The target is the membrane-bound lysozyme-inhibitor of c-type lysozyme from Hyphomicrobiales.

Target sequence: MKKLYFATALLSLLAPAAYAQTVDPVIDACKSTGLIALQQKSPDITDLTIDLESVAVSATTAKIEDVPLKTVVLGESYVVRGAKSGKPDRFVCLVGDKGKVLLTFFTSK

Starting binder sequence: LKEFERAIRIVSKGIKETKSGRKRRNLKNAKIILTALYQVAIEALYSGDGRRFIERNREFIDDLIELFVSEALN

Computed backbone of the complex, before any changes:
């Protein structure tokens, strides 16, 4: 009884972390890096919305100039300009060690 | 698997032959993407997860191959 209360209270105190745990950290890294890259070319972009139902994640063992690649992410995203979402784009995101995004690529659907 | 190997060969040749620094950079990135997907495709021979990933995304993967081969040849 008291054990369950302490465990429940800890989970409640971690509510912001639990909200973060509903999103795979790899996908979040891809979104953050992708948004920065897109804003460098189009500063009017305010957000990048990932279509989570479209996302596919797979391990890989390729290398980029001796840096190991760990994960490939494919999916669809929407570029947001102000309050307007654009048409869906498709993306590739390559992730290495420690969740480091090594390459983002966006192309039209 | 053969389409990945062919695409990587074509892109690799384009990297060596192009005079454009921008195009070479684009083709190097394309080769990296193709190589990553090629390793997933190899793993798919032994894994249901890899097989599902390739099959779920076949249209996109085929489009990527075509896009990168076209960039290398043009």
């Amino acid at each position: 009884m008291k054990k369950l209360y302490f465990a429940t209270a800890l989970l409640s105190l971690l509510a912001p972390a639990a909200y973060a745990q509903t999103v795979d950290p790899v996908i979040d890294a891809c979104k953050s890096t992708g948004l920065i890259a897109l804003q460098q070319k189009s500063p009017d972009i305010t957000d990048l919305t990932i279509d989570l139902e479209s996302v596919a994640v797979s391990a890989t063992t390729a290398k980029i100039e001796d840096v190991p690649l760990k994960t490939v992410v494919l999916g669809e995203s929407y570029v947001v300009r102000g309050a307007k979402s654009g048409k869906p784009d498709r993306f590739v995101c390559l992730v290495g060690d420690k969740g480091k995004v090594l390459l983002t690529f966006f192309t039209s659907k | 698997l053969k389409e990945f190997e062919r695409a990587i060969r074509i892109v690799s040749k384009g990297i060596k032959e192009t005079k454009s620094g921008r195009k070479r950079r684009n083709l190097k990135n394309a080769k990296i993407i193709l190589t990553a997907l090629y390793q997933v495709a190899i793993e798919a021979l032994y894994s249901g997860d890899g097989r599902r990933f390739i099959e779920r995304n076949r249209e996109f993967i085929d489009d990527l191959i075509e896009l990168f081969v076209s960039e290398a040849l043009n």

All structures and effects on binding described here are computational predictions, not measurements.

## Step 1: positions 6 and 50

Mutating the binder from R to E at position 6 and G to Q at position 50 leaves predicted binding about the same, so the starting design remains the reference. Position 6 makes no lasting contact either way. Q50 and binder E43 gain hydrogen bonds to the backbone of target A59 and T61, respectively. These gains may be offset as binder A36 loses its bond to target T60 and binder V40 leaves target S58 and T60.

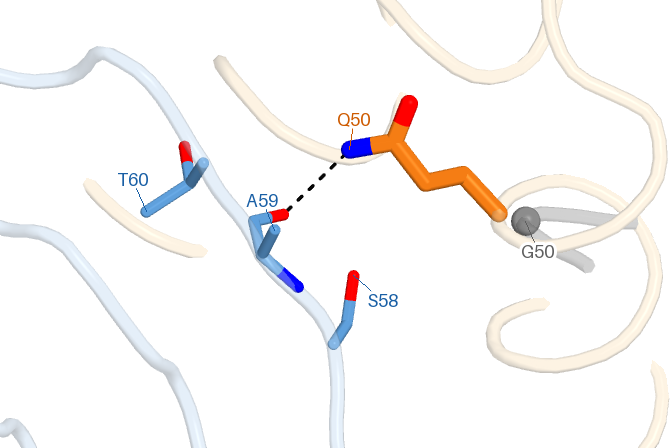
G to Q at position 50 beside target S58, A59 and T60, with the old side chain gray, the new one orange and target residues blue. Throughout, dashed lines are the polar contacts of just the one model drawn; the text follows the consensus of the predictions, so the two can differ.

## Step 2: positions 35 and 60

T to V at position 35 with F to P at position 60 is predicted to weaken binding and is dropped. Position 35 only grazes target A62 in both forms. Binder F60 covers target L74, R90, F91, V92 and T107, whereas proline reaches only R90. Lost packing and proline's tendency to disrupt helices are the likely costs.

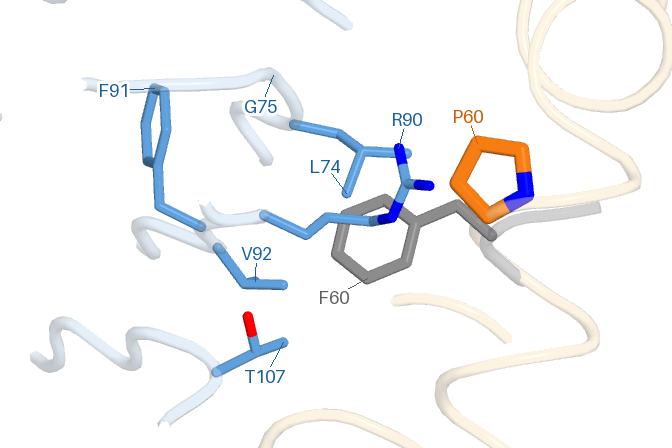
F to P at position 60, with target L74, R90, F91, V92 and T107.

## Step 3: positions 30, 35 and 73

A to H at position 30, T to L at position 35 and L to Q at position 73 together score level with the reference, which stays. Binder H30 brushes target F105, binder L35 rests against target I64, and position 73 remains out of contact. Binder E43 gains a bond to the target backbone while A36 and V40 lose target T60, suggesting an even trade.

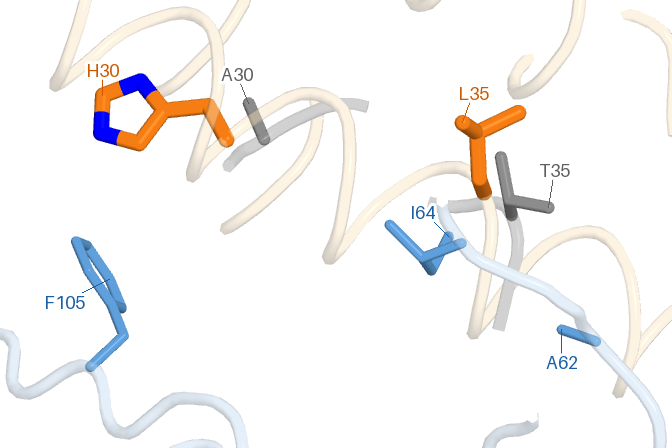
T to L at position 35 and A to H at position 30, with target A62, I64 and F105.

## Step 4: positions 53 and 56

With F to H at position 53 and R to Q at position 56, the design is expected to be a weaker binder and is set aside. Binder F53 lies across target A56, V57, S58, V72 and L74. Histidine hydrogen-bonds to S58 and the V57 backbone but gives up V72 and L74, and binder Q56 loses arginine's bonds to the backbone of target E53 and V55. Polar bonds may be a poor substitute for covering this greasy patch, though either mutation could be responsible.

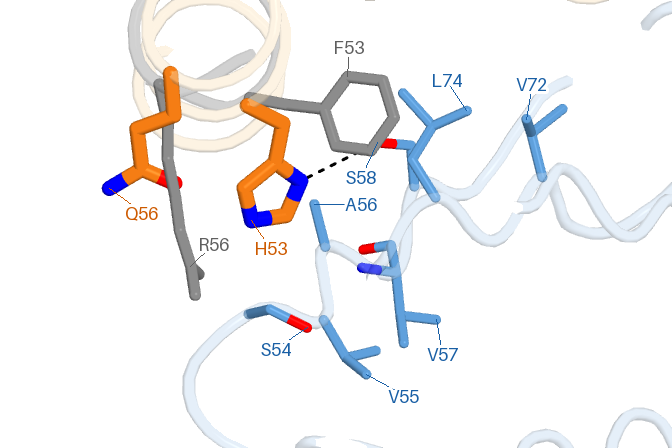
F to H at position 53 and R to Q at position 56, with target V55, A56, V57, S58, V72 and L74.

## Step 5: positions 52 and 66

Predicted binding holds steady after R to M at position 52 and E to D at position 66, and neither is kept. Neither position engages the target. Binder R56 loses its bond to the backbone of target V55, which suggests that this bond is dispensable.

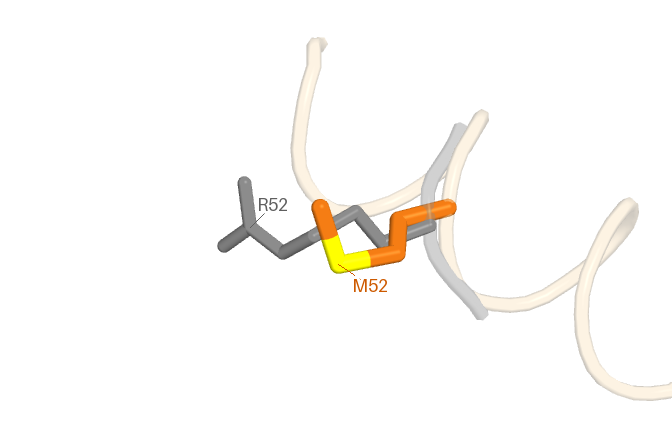
R to M at position 52, with no target residue close enough to show.

## Step 6: positions 33, 39 and 64

I to V at position 33, Q to M at position 39 and L to K at position 64 are predicted to diminish binding sharply, and the reference stands. The variant cannot be placed reliably, so only the old contacts offer clues. Binder I33 and L64 both sit on target V92 and F105, and binder Q39 hydrogen-bonds to target T61. A charge on that nonpolar surface is a plausible cause, but valine also removes bulk and methionine lacks glutamine's amide.

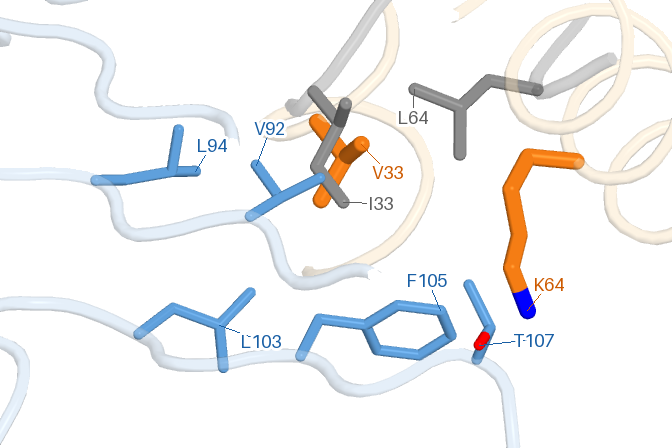
I to V at position 33 and L to K at position 64, with target V92, L94, L103 and F105.

## Step 7: positions 32, 33 and 56

A variant with I to D at position 32, I to T at position 33 and R to K at position 56 scores far below the reference and is discarded. Its placement is also uncertain. Between them, the original isoleucines cover target I64, V92, L103 and F105, hydrocarbon side chains that probably offer aspartate and threonine little in return for shedding water. Lysine's share in the result is unknown.

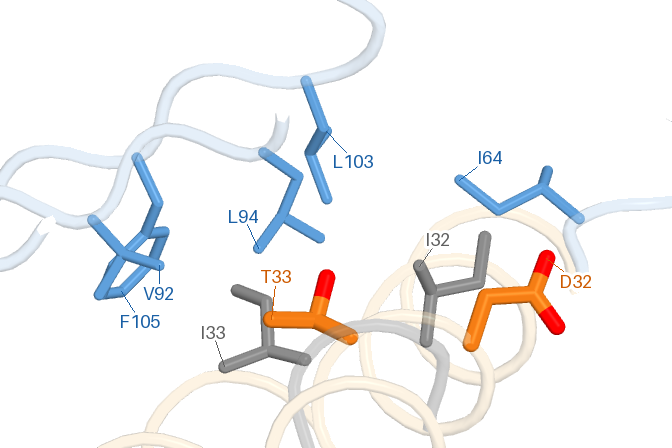
I to T at position 33 and I to D at position 32, overlaid on the reference pose beside target I64, V92, L103 and F105.

## Step 8: positions 3, 50 and 73

Combining E to A at position 3, G to Q at position 50 and L to Q at position 73 is predicted to boost binding, and this design becomes the reference. Of these, only Q50 meets the target, bonding to the A59 backbone. Binder E43 now packs against target T60 and bonds to it and the T61 backbone, as binder A36 and V40 lose contacts nearby. Step 1 shows a similar exchange without the E43 contacts to T60, so these may matter, but no single mutation can be credited.

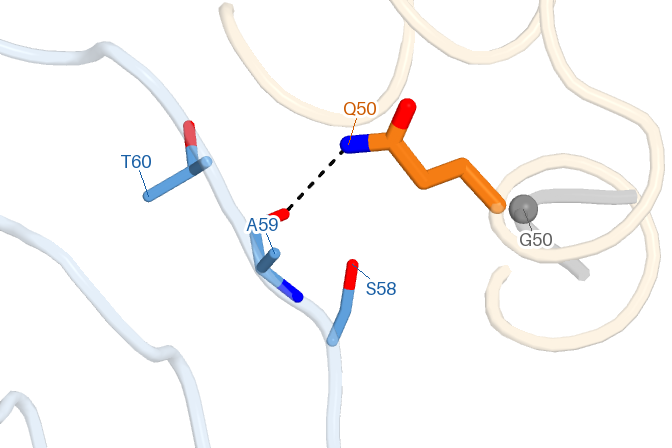
G to Q at position 50, with target S58, A59 and T60.

## Step 9: positions 32, 33 and 63

I to M at position 32, I to L at position 33 and D to Q at position 63 score below the reference and are not retained. M32 and L33 keep their target partners, and L33 adds target L94. Neutral Q63, however, loses the salt bridge to target R90, and binder L64 slips off target V92. These losses seem the likelier explanation.

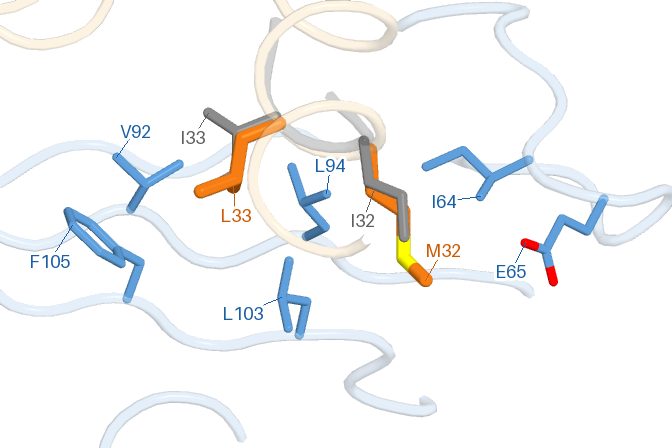
I to L at position 33 and I to M at position 32, with target I64, V92, L94, L103 and F105.

## Step 10: positions 50 and 53

Q to L at position 50 plus F to Y at position 53 is expected to give a much weaker binder, so the reference is unchanged. Leucine's side chain cannot bond to the backbone of target A59. Tyrosine bonds to the backbone of target A56 and V72 but stops packing against V72, and binder D63 and L64 also lose some packing. As in step 4, new polar bonds at position 53 apparently fail to cover the losses.

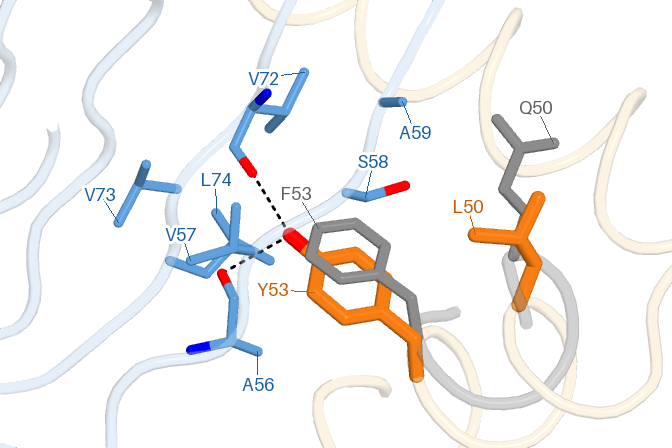
F to Y at position 53 and Q to L at position 50, with target A56, S58, A59, V72 and L74.

## Step 11: positions 49, 58 and 70

D to E at position 49, R to K at position 58 and S to K at position 70 are predicted to strengthen binding, and all enter the reference. None of these positions holds a lasting contact before or after, so the contacts do not explain the gain.

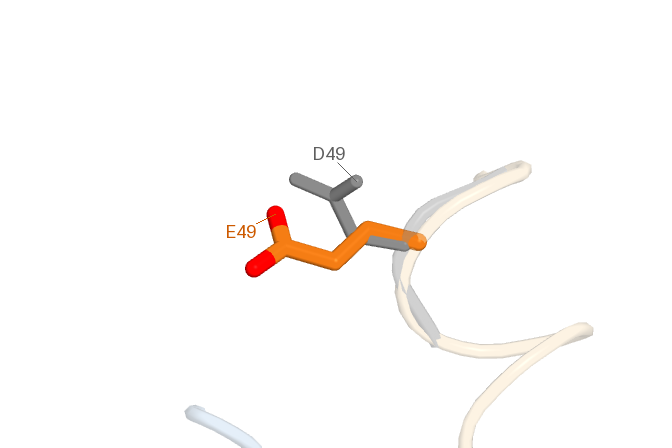
D to E at position 49, with no target residue close enough to show.

## Step 12: positions 1 and 38

With L to M at position 1 and Y to F at position 38, the design scores above the reference and replaces it. Position 1 is at the binder's tip and position 38 in its second helix. Neither engages the target, leaving this gain unexplained too.

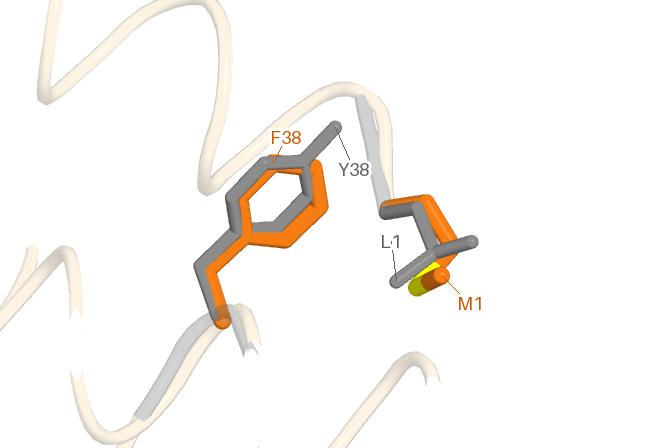
L to M at position 1 and Y to F at position 38, with no target residue near enough to draw.

## Step 13: positions 57 and 63

N to F at position 57 with D to Y at position 63 is predicted to weaken binding greatly and is dropped. F57 rests on target L74, as asparagine does. Y63 lies against target R90 and T107 but cannot form the salt bridge. That loss may be compounded as binder N29 and I32 leave target L103.

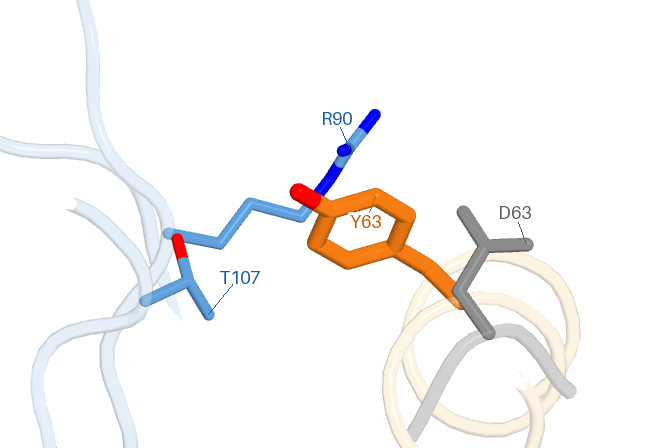
D to Y at position 63, with target R90 and T107.

## Step 14: positions 50, 60 and 63

Q to L at position 50, F to W at position 60 and D to F at position 63 together score far below the reference, which stays. The bond to the target A59 backbone and the salt bridge to target R90 both disappear. Tryptophan, although larger, misses target L74, and binder F53 loses target V72. Any of these could contribute.

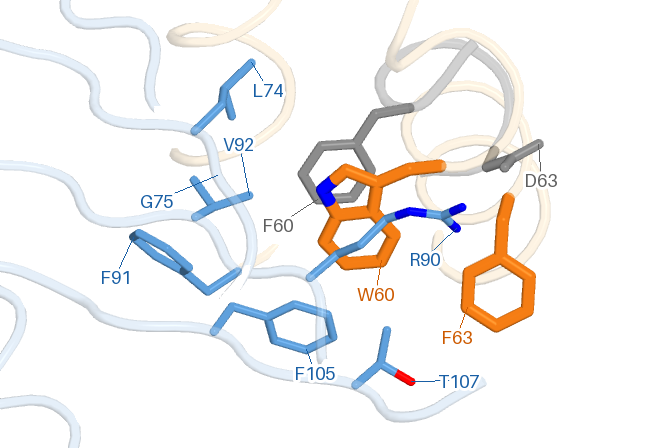
F to W at position 60 and D to F at position 63, with target L74, R90, F91, V92 and T107.

## Step 15: positions 22, 24 and 60

R to E at position 22, R to K at position 24 and F to M at position 60 leave predicted binding essentially unchanged and are not adopted. The first two lie outside the interface. M60 keeps target L74 and R90 but gives up F91, V92 and T107, while binder L67 picks up T107. A flexible nonpolar side chain thus seems tolerable here.

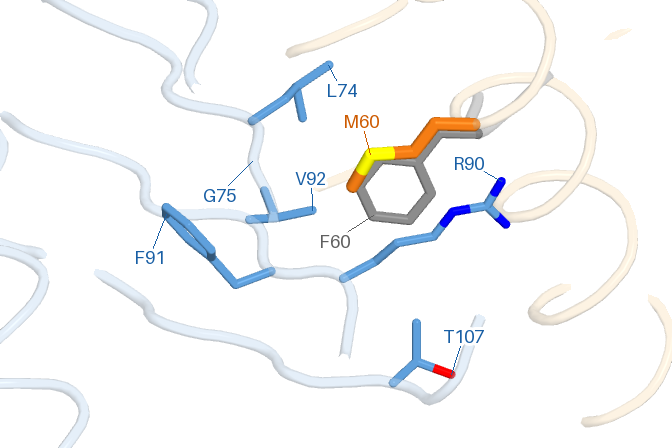
F to M at position 60, with target L74, R90, F91, V92 and T107.

## Step 16: positions 33, 43 and 64

I to K at position 33, E to S at position 43 and L to Y at position 64 are predicted to diminish binding severely and are discarded. K33 retains only target F105, and S43 bonds to target T60 but no longer to T61. Y64 spreads further, bonding to the backbone of target R90 and F105, yet the binder shifts and its I32 loses target I64 and L103. Added charge and bulk on the nonpolar patch may be displacing it.

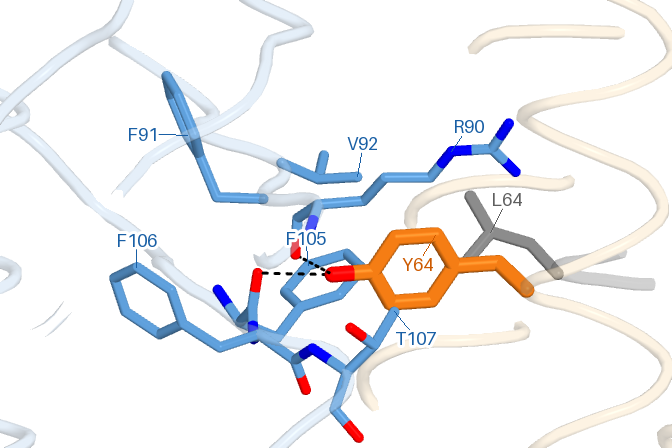
L to Y at position 64, with target R90, V92, F105, F106 and T107.

## The resulting design

The best design is the reference from step 12, which carries the mutations of steps 8, 11 and 12. It is expected to be a far stronger binder than the start, and its interface is predicted with confidence.

Final binder sequence: MKAFERAIRIVSKGIKETKSGRKRRNLKNAKIILTALFQVAIEALYSGEQRRFIERNKEFIDDLIELFVKEAQN

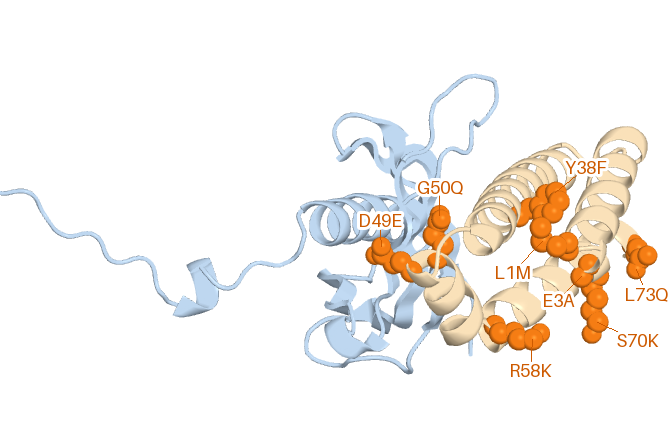
The final complex, with the target pale blue, the binder pale orange and side chains that differ from the start as orange spheres.

The predictions favor a nonpolar face laid over the target's strands. Binder I32, I33, A36, L64, L67 and F68 cover target V92, L94, L103 and F105, along with loop residue I64. Phenylalanine is favored at binder position 53, against target V72 and L74, while position 60 appears to accept phenylalanine or methionine.

Around that face they favor polar partners: an acidic binder D63 for target R90, binder Q50 for the backbone of target A59, and binder Q39 and E43 for the target loop at T60 and T61.

They disfavor designs with charged or polar residues at binder positions 32, 33 and 64, histidine or tyrosine at 53, proline or tryptophan at 60, or a neutral residue at 63. Because every step combines mutations, each of these preferences remains an inference.